# Mutating a nanobody against a winged helix-turn-helix protein

The target is a winged helix-turn-helix domain-containing protein from Actinomycetes, possibly just one domain of it. Its modeled binding site spans helices and adjoining loops, mixing charged and aromatic side chains.

Target sequence: MYDDSSGRIVAGLRDWIAGAAPGARLPSSRELVTRYGASPVTVQKALRTLVAQGAVETRPGVGAFVRAVRVARPNDHGWQTAALGP

Starting nanobody: DVQLQESGGGSVQAGGSLTLSCTASGLVSRFNSRGWYRQAPGKERELIATIESSGSIFYKDSVQGRFIITRDNTGDNTKSTVTLQMNRLKPEDTAVYYCNTMIPNSPHLTWGQGTRVTVSS

Co-folded model of the target and the binder:
Amino acid sequence: MYDDSSGRIVAGLRDWIAGAAPGARLPSSRELVTRYGASPVTVQKALRTLVAQGAVETRPGVGAFVRAVRVARPNDHGWQTAALGP
Amino acid sequence: DVQLQESGGGSVQAGGSLTLSCTASGLVSRFNSRGWYRQAPGKERELIATIESSGSIFYKDSVQGRFIITRDNTGDNTKSTVTLQMNRLKPEDTAVYYCNTMIPNSPHLTWGQGTRVTVSS
């Protein structure tokens, strides 16, 4: 029933993320389906795992991105573009 | 940019062997993952094998035990060659074989041009 391809995708994407800059755009879900030979459901499960682990953030209708190193607290006004520091 | 070049395709009798090569050139090719895919006429492109940057390997069930993916790390530069040794070939393995990679900081798969494999009965 369950597809252990999700774990393979998580591992592969964590490897990709380790070499990528914060804020970098991940490959689309469709490209990940192709890359890993997995179902869309399995890819989505892997992305949700990465979000839960704090490695990825998603923006509906835009895509998935490598999470920034640090996120400002709500009581701070938005900072300049890359003000989310090291 | 990273560029991929497949080679080694050709015609062979059933039961024979072929070795395909996928050479990546450009930035940081040694650490990138590689996937081998094939597309038979009228069929969708299917994943058959991958090797990850970590060295982890995956094979589709239909090729496991017959195909061997390896990465050649004998060079000390950013050039990397991944090979697919295809043994005990069957007519059903007839397809165009494609290599791809997934590069850090690039949201798109990078594909080669493909190399044709024909297996005669």

Residues are numbered sequentially along each chain, without an antibody scheme. The structures are computed rather than measured, and every verdict on binding is a prediction drawn from the modeled interface.

Initially, the binder's CDR3 lies across target W16, R25 and E31, CDR2 reaches R8, D15 and R35, and the framework covers T34 through G37. Each candidate is compared with the parent sequence, the best design so far. Mutations always refer to the binder.

## R34→F, S106→I and L109→E

What happens with R34→F in CDR1 plus S106→I and L109→E in CDR3? Predicted binding is far weaker, and no reliable pose emerges. In the parent sequence, L109 rests against target E31, T34 and R35, so a glutamate there might repel E31, though the three effects cannot be separated.

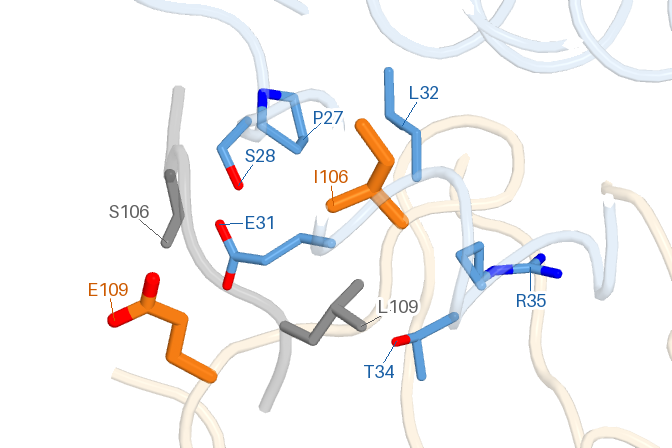
L109→E and S106→I overlaid on the parent pose near target P27, E31 and R35, with old side chains gray, new ones orange and target residues blue. Throughout, dashed lines are the polar contacts of just the one model drawn; a bond that most other predictions lack is treated as absent in the text.

## P104→I

How does P104→I in CDR3 fare? It is predicted to diminish binding sharply, leaving the pose uncertain. Proline fits against target G19 and restrains the loop's backbone, two jobs that a branched isoleucine may do poorly.

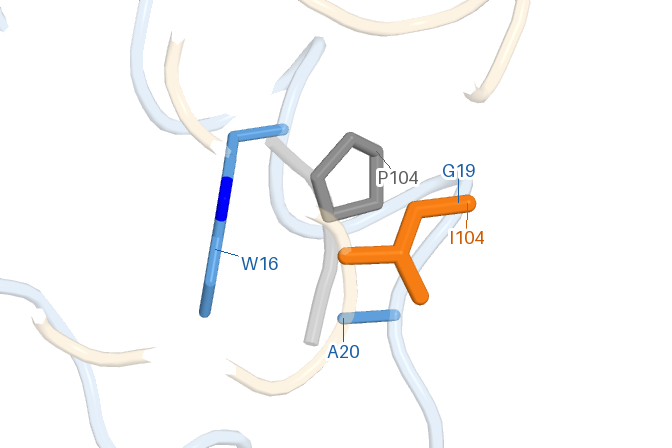
P104→I beside target W16, G19 and A20.

## T50→Q

What does a longer polar side chain, T50→Q, do in CDR2? Predicted binding is reduced. Glutamine trades threonine's contact with target R35 for a hydrogen bond to R8 and packing against Y36. Binder Y37 also loses its hydrogen bond to the target's T34 backbone, so the losses seem to outweigh the gains.

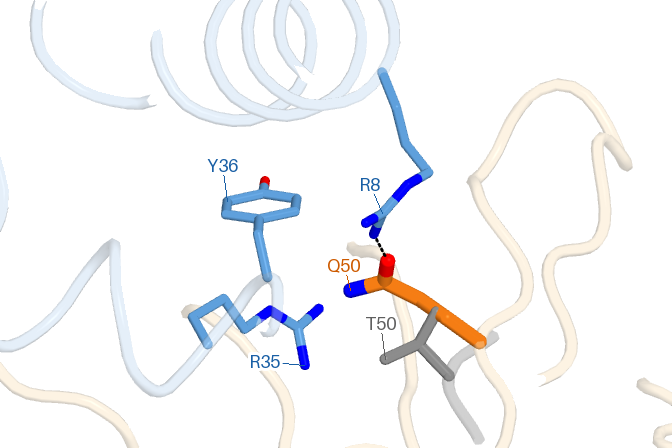
T50→Q among target R8, R35 and Y36.

## N105→G

What if N105→G removes a CDR3 side chain? Predicted binding is stronger, and the mutation is kept. Asparagine's packing against target A20 and hydrogen bond to the A21 backbone disappear, as does the bond from binder Y37 to target T34. However, binder P104 now meets target W16, and the binder's S106 backbone hydrogen-bonds to it. Glycine's flexibility may let the loop settle against the tryptophan.

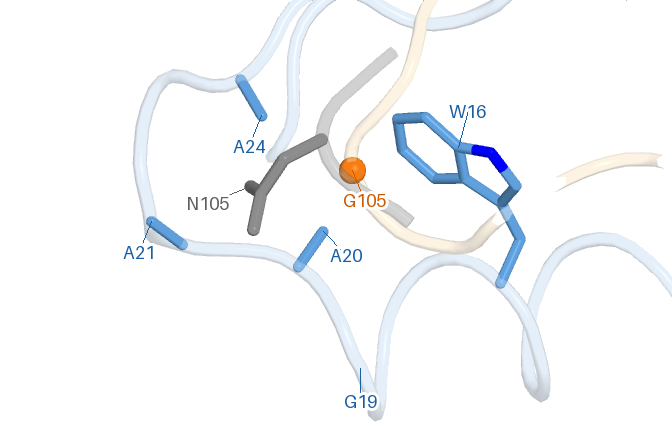
N105→G near target W16, A20 and A21.

## S29→R and S33→P

How does CDR1 respond to S29→R and S33→P? Predicted binding is improved, and both join the parent sequence. Position 29, previously without a steady partner, forms a salt bridge with target D15. Proline gives up serine's hydrogen bond to target R35 but may stiffen the loop. Either mutation could supply the gain.

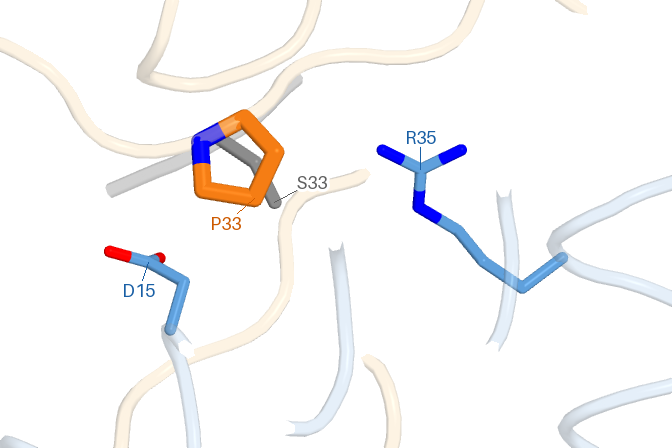
S33→P beside target D15 and R35.

## L109→N

What follows from making this CDR3 position polar with L109→N? Predicted binding is much weaker. Leucine lies against target E31, T34 and R35, with its backbone hydrogen-bonded to E31, whereas asparagine only grazes that patch. Binder P107 also loses its packing with target R25. A new backbone hydrogen bond between binder G105 and target W16 apparently cannot replace the nonpolar contacts.

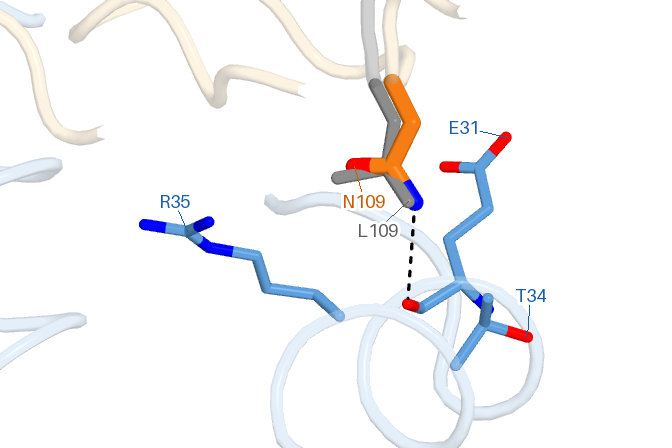
L109→N facing target E31, T34 and R35.

## S53→T, F58→L and S106→E

Where do S53→T and F58→L in CDR2, with S106→E in CDR3, lead? Predicted binding is essentially unchanged, so the parent sequence stays. Position 53 loses its hydrogen bond to target D15, while binder T50 gains one to target R8 and binder E52 adds a salt bridge there. Positions 58 and 106 keep their contacts with target R8 and W16, respectively. The gains and losses may cancel.

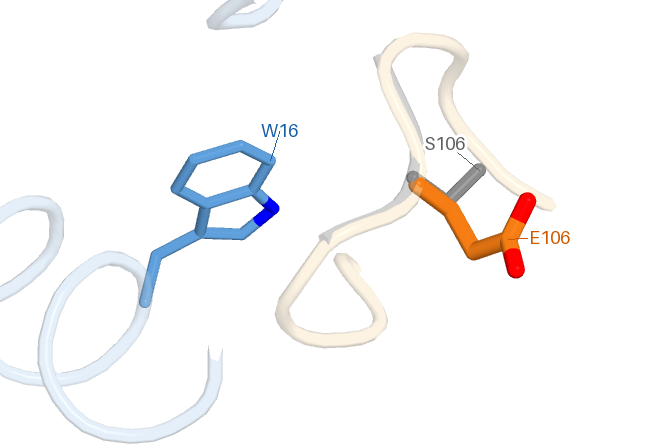
S106→E next to target W16.

## I51→K and P107→Y

What about I51→K in CDR2 with P107→Y in CDR3? The pair is computed to be highly unfavorable, with no dependable pose. Tyrosine may not fit where proline meets target R25. Binder I51 hardly reaches the target, so a charge there might instead disturb the nanobody's own packing.

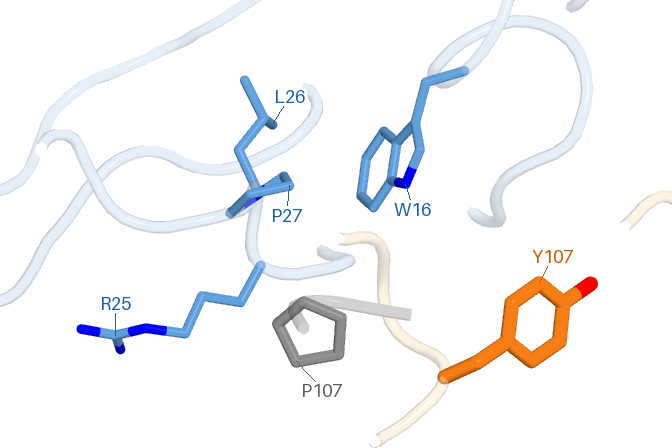
P107→Y overlaid on the parent pose near target W16, R25 and P27.

## I51→W, E52→D and I103→K

How do I51→W and E52→D in CDR2 combine with I103→K in CDR3? Predicted binding is greatly reduced, and the candidate cannot be placed reliably. The shorter aspartate may fail to preserve glutamate's salt bridge with target R35. Bulk at 51 could also matter, as could charge at 103, whose backbone bonds to target W16 in the parent sequence.

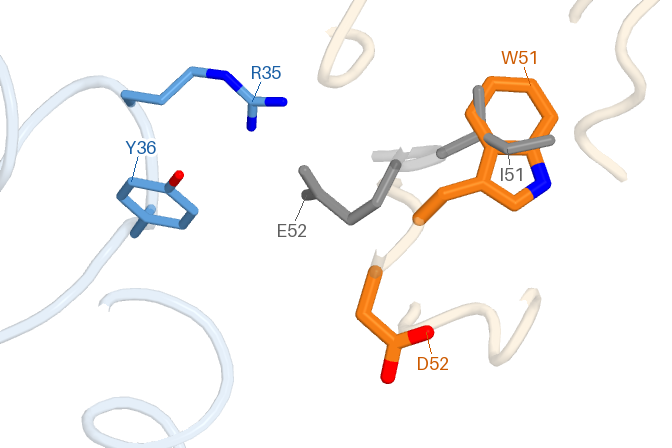
E52→D and I51→W overlaid on the parent pose near target R35 and Y36.

## R34→S and F58→L

What comes of pairing R34→S in CDR1 with F58→L? Predicted binding is far weaker. Leucine still contacts target R8, but position 34 loses its faint touch on target R35, and binder P104 slips from target W16. Since F58→L was tolerated in another combination, suspicion falls on removing binder R34, which may support the loops.

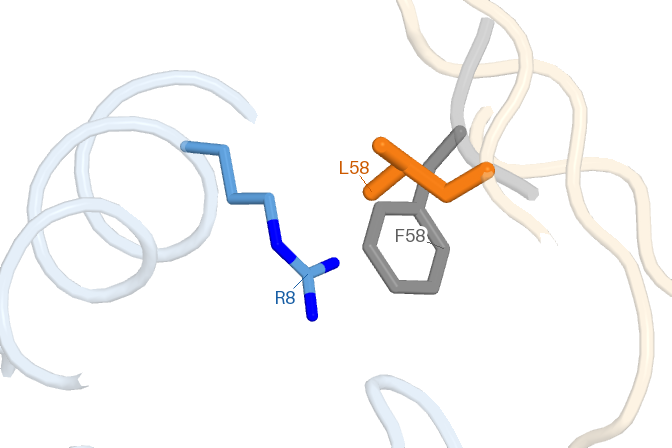
F58→L beside target R8.

## R29→K and G105→S

How do two modest loop mutations, R29→K and G105→S, play out? Predicted binding is about the same, and neither is adopted here. Neither new residue holds a steady target contact, although binder P104 gains one with target A20. The lost salt bridge to target D15 therefore looks dispensable.

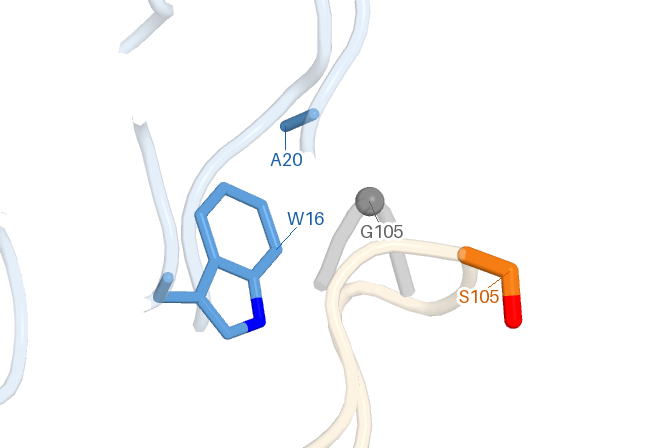
G105→S near target W16 and A20.

## P107→H and L109→K

What do P107→H and L109→K do to CDR3? They are predicted to diminish binding severely, and no trustworthy pose results. Both put polar groups in place of nonpolar side chains, plausibly spoiling the fit against target R25 and the E31, T34 and R35 patch.

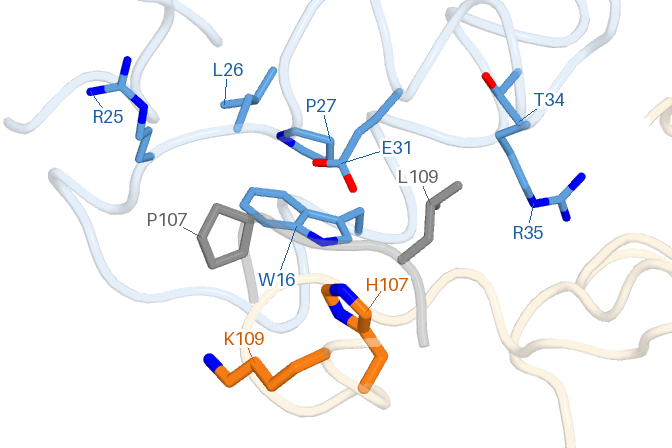
P107→H and L109→K overlaid on the parent pose near target R25, E31, T34 and R35.

## P107→V

What if position 107 stays small and nonpolar, with P107→V? Predicted binding is much reduced. Valine still sits against target R25, so the contacts do not explain the drop. Proline's ring may be needed to shape the backbone.

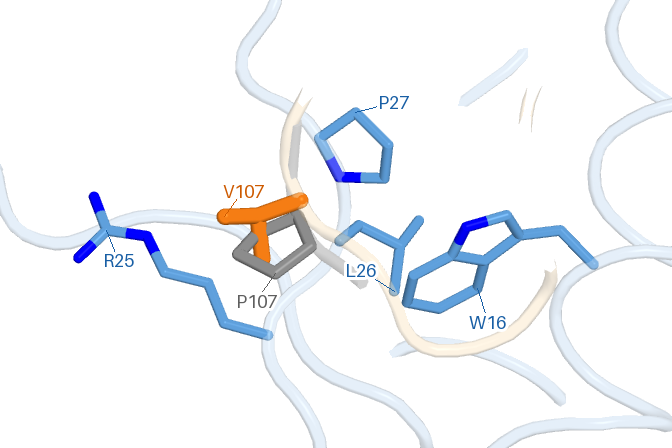
P107→V beside target W16, R25 and P27.

## G105→S, S106→T and P107→N

How does CDR3 take G105→S, S106→T and P107→N together? This candidate is computed to be strongly unfavorable and has no convincing pose. The original stretch contacts target W16 and R25. Given the valine result, losing proline is the likeliest cause, though it is not isolated here.

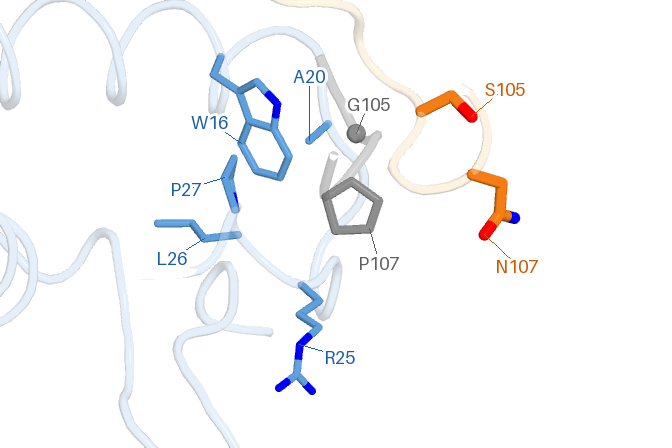
P107→N and G105→S overlaid on the parent pose near target W16, A20 and R25.

## P104→T

What does a small polar residue bring in P104→T? Predicted binding is far weaker, with the placement unresolved. In the parent sequence, proline nestles against target W16 and G19. Threonine and isoleucine fare alike despite differing polarity, suggesting that the ring's shape matters.

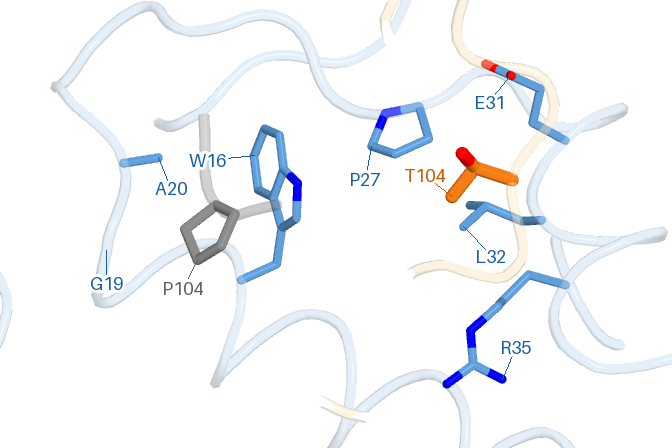
P104→T overlaid on the parent pose near target W16, G19 and A20.

## R29→K, F58→L and S106→V

What happens when R29→K, F58→L and S106→V alter all three CDRs? They are predicted to boost binding, and all are carried forward. Leucine keeps contact with target R8, which gains a hydrogen bond from binder T50 and a salt bridge from binder E52.

Meanwhile, position 29 loses its salt bridge to target D15, and position 106 its backbone bond to target W16. Binder M102 stops packing against W16, and binder H108 loses a hydrogen bond to target E31. The same R8 bonds appeared earlier without net benefit, so the contacts explain this only partly, and no single mutation earns the credit.

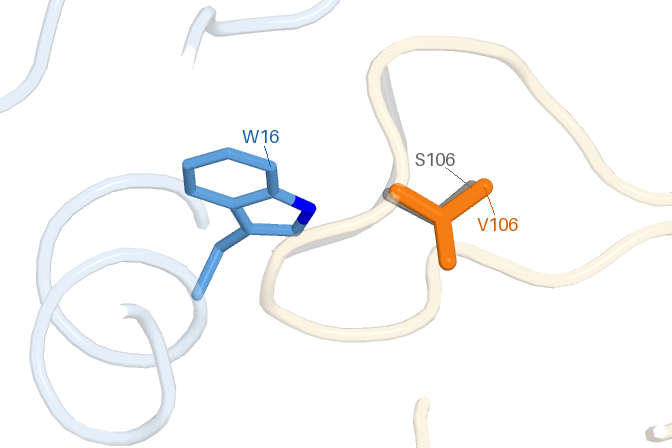
S106→V next to target W16.

## M102→W and P104→D

How do bulk and charge, M102→W and P104→D, affect CDR3? Predicted binding is sharply reduced, without a credible pose. Tryptophan may crowd target R35 and Y36, where flexible methionine fits, but losing the proline against target W16 and G19 could be enough alone.

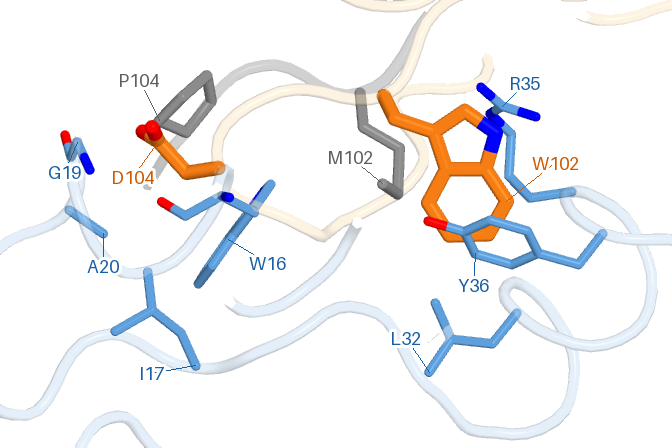
M102→W and P104→D overlaid on the parent pose near target W16, G19, R35 and Y36.

## V106→W and P107→F

What about two aromatics in CDR3, V106→W and P107→F? The combination is computed to be very unfavorable, and its pose is uncertain. Valine only brushes target W16 and P27, and tryptophan may not fit there. Removing the proline beside target R25 is again a plausible cause.

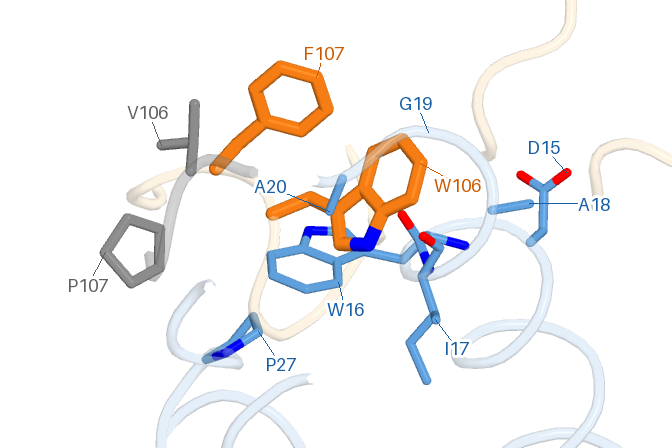
V106→W and P107→F overlaid on the parent pose near target D15, W16 and P27.

## T50→R and I57→L

Where do T50→R and I57→L take CDR2? Predicted binding is much weaker. The nanobody shifts, leaving R50 barely reaching target P74 and L57 paired backbone to backbone with target A82. Position 50 loses its hydrogen bond to target R8, and binder E52 loses its salt bridges to target R8 and R35. A new arginine near those two may be crowded or repelled, though its effect is not isolated.

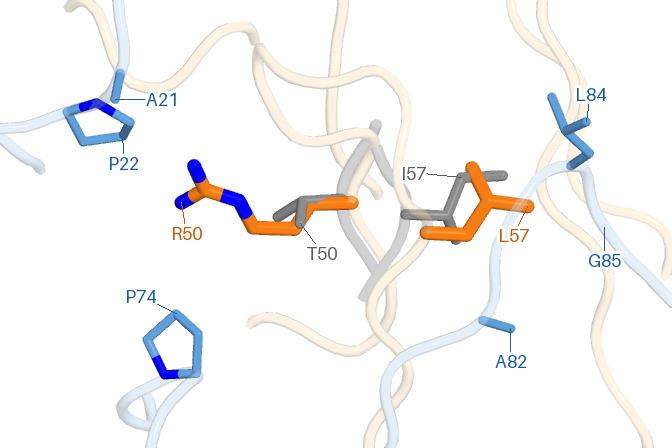
T50→R and I57→L near target P74 and A82, with the old binder overlaid on the new pose.

## What the target wants from a binder

The best design carries S29→K, S33→P, F58→L, N105→G and S106→V. Its predicted binding is far stronger than the starting nanobody's, and its interface is modeled with confidence.

Final sequence: DVQLQESGGGSVQAGGSLTLSCTASGLVKRFNPRGWYRQAPGKERELIATIESSGSILYKDSVQGRFIITRDNTGDNTKSTVTLQMNRLKPEDTAVYYCNTMIPGVPHLTWGQGTRVTVSS

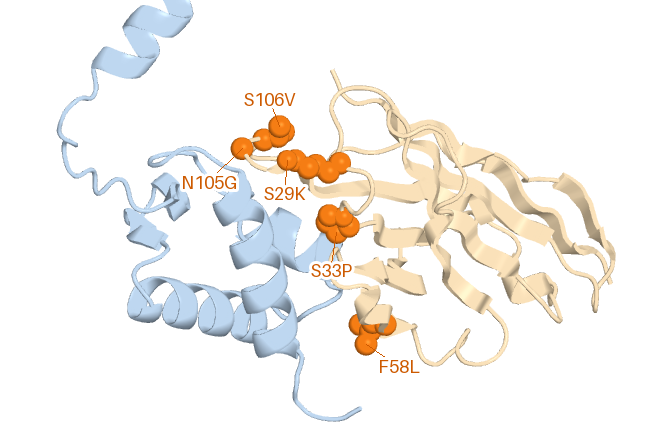
The final complex, with the target pale blue, the binder pale orange and side chains that differ from the start as orange spheres.

The predictions favor a CDR3 with proline at 104 against target W16 and G19, proline at 107 against target R25, and leucine at 109 over target E31, T34 and R35. Glycine suits 105, while 106 accepts several side chains. Binder M102 lays a flexible nonpolar chain on target R35 and Y36, and the binder's I103 backbone bonds to target W16.

In CDR2, they favor a small polar residue at 50 and glutamate at 52 to meet the target's arginines, with binder S56 and L58 also engaging target R8 and binder S53 bonding to target D15. Framework residues Y37, L47 and W111 supply aromatic and nonpolar cover for target T34 through G37.

They disfavor replacing either CDR3 proline, making 109 polar or charged, and putting a long side chain at 50. Removing binder R34 also looks risky, although that evidence comes only from combined mutations.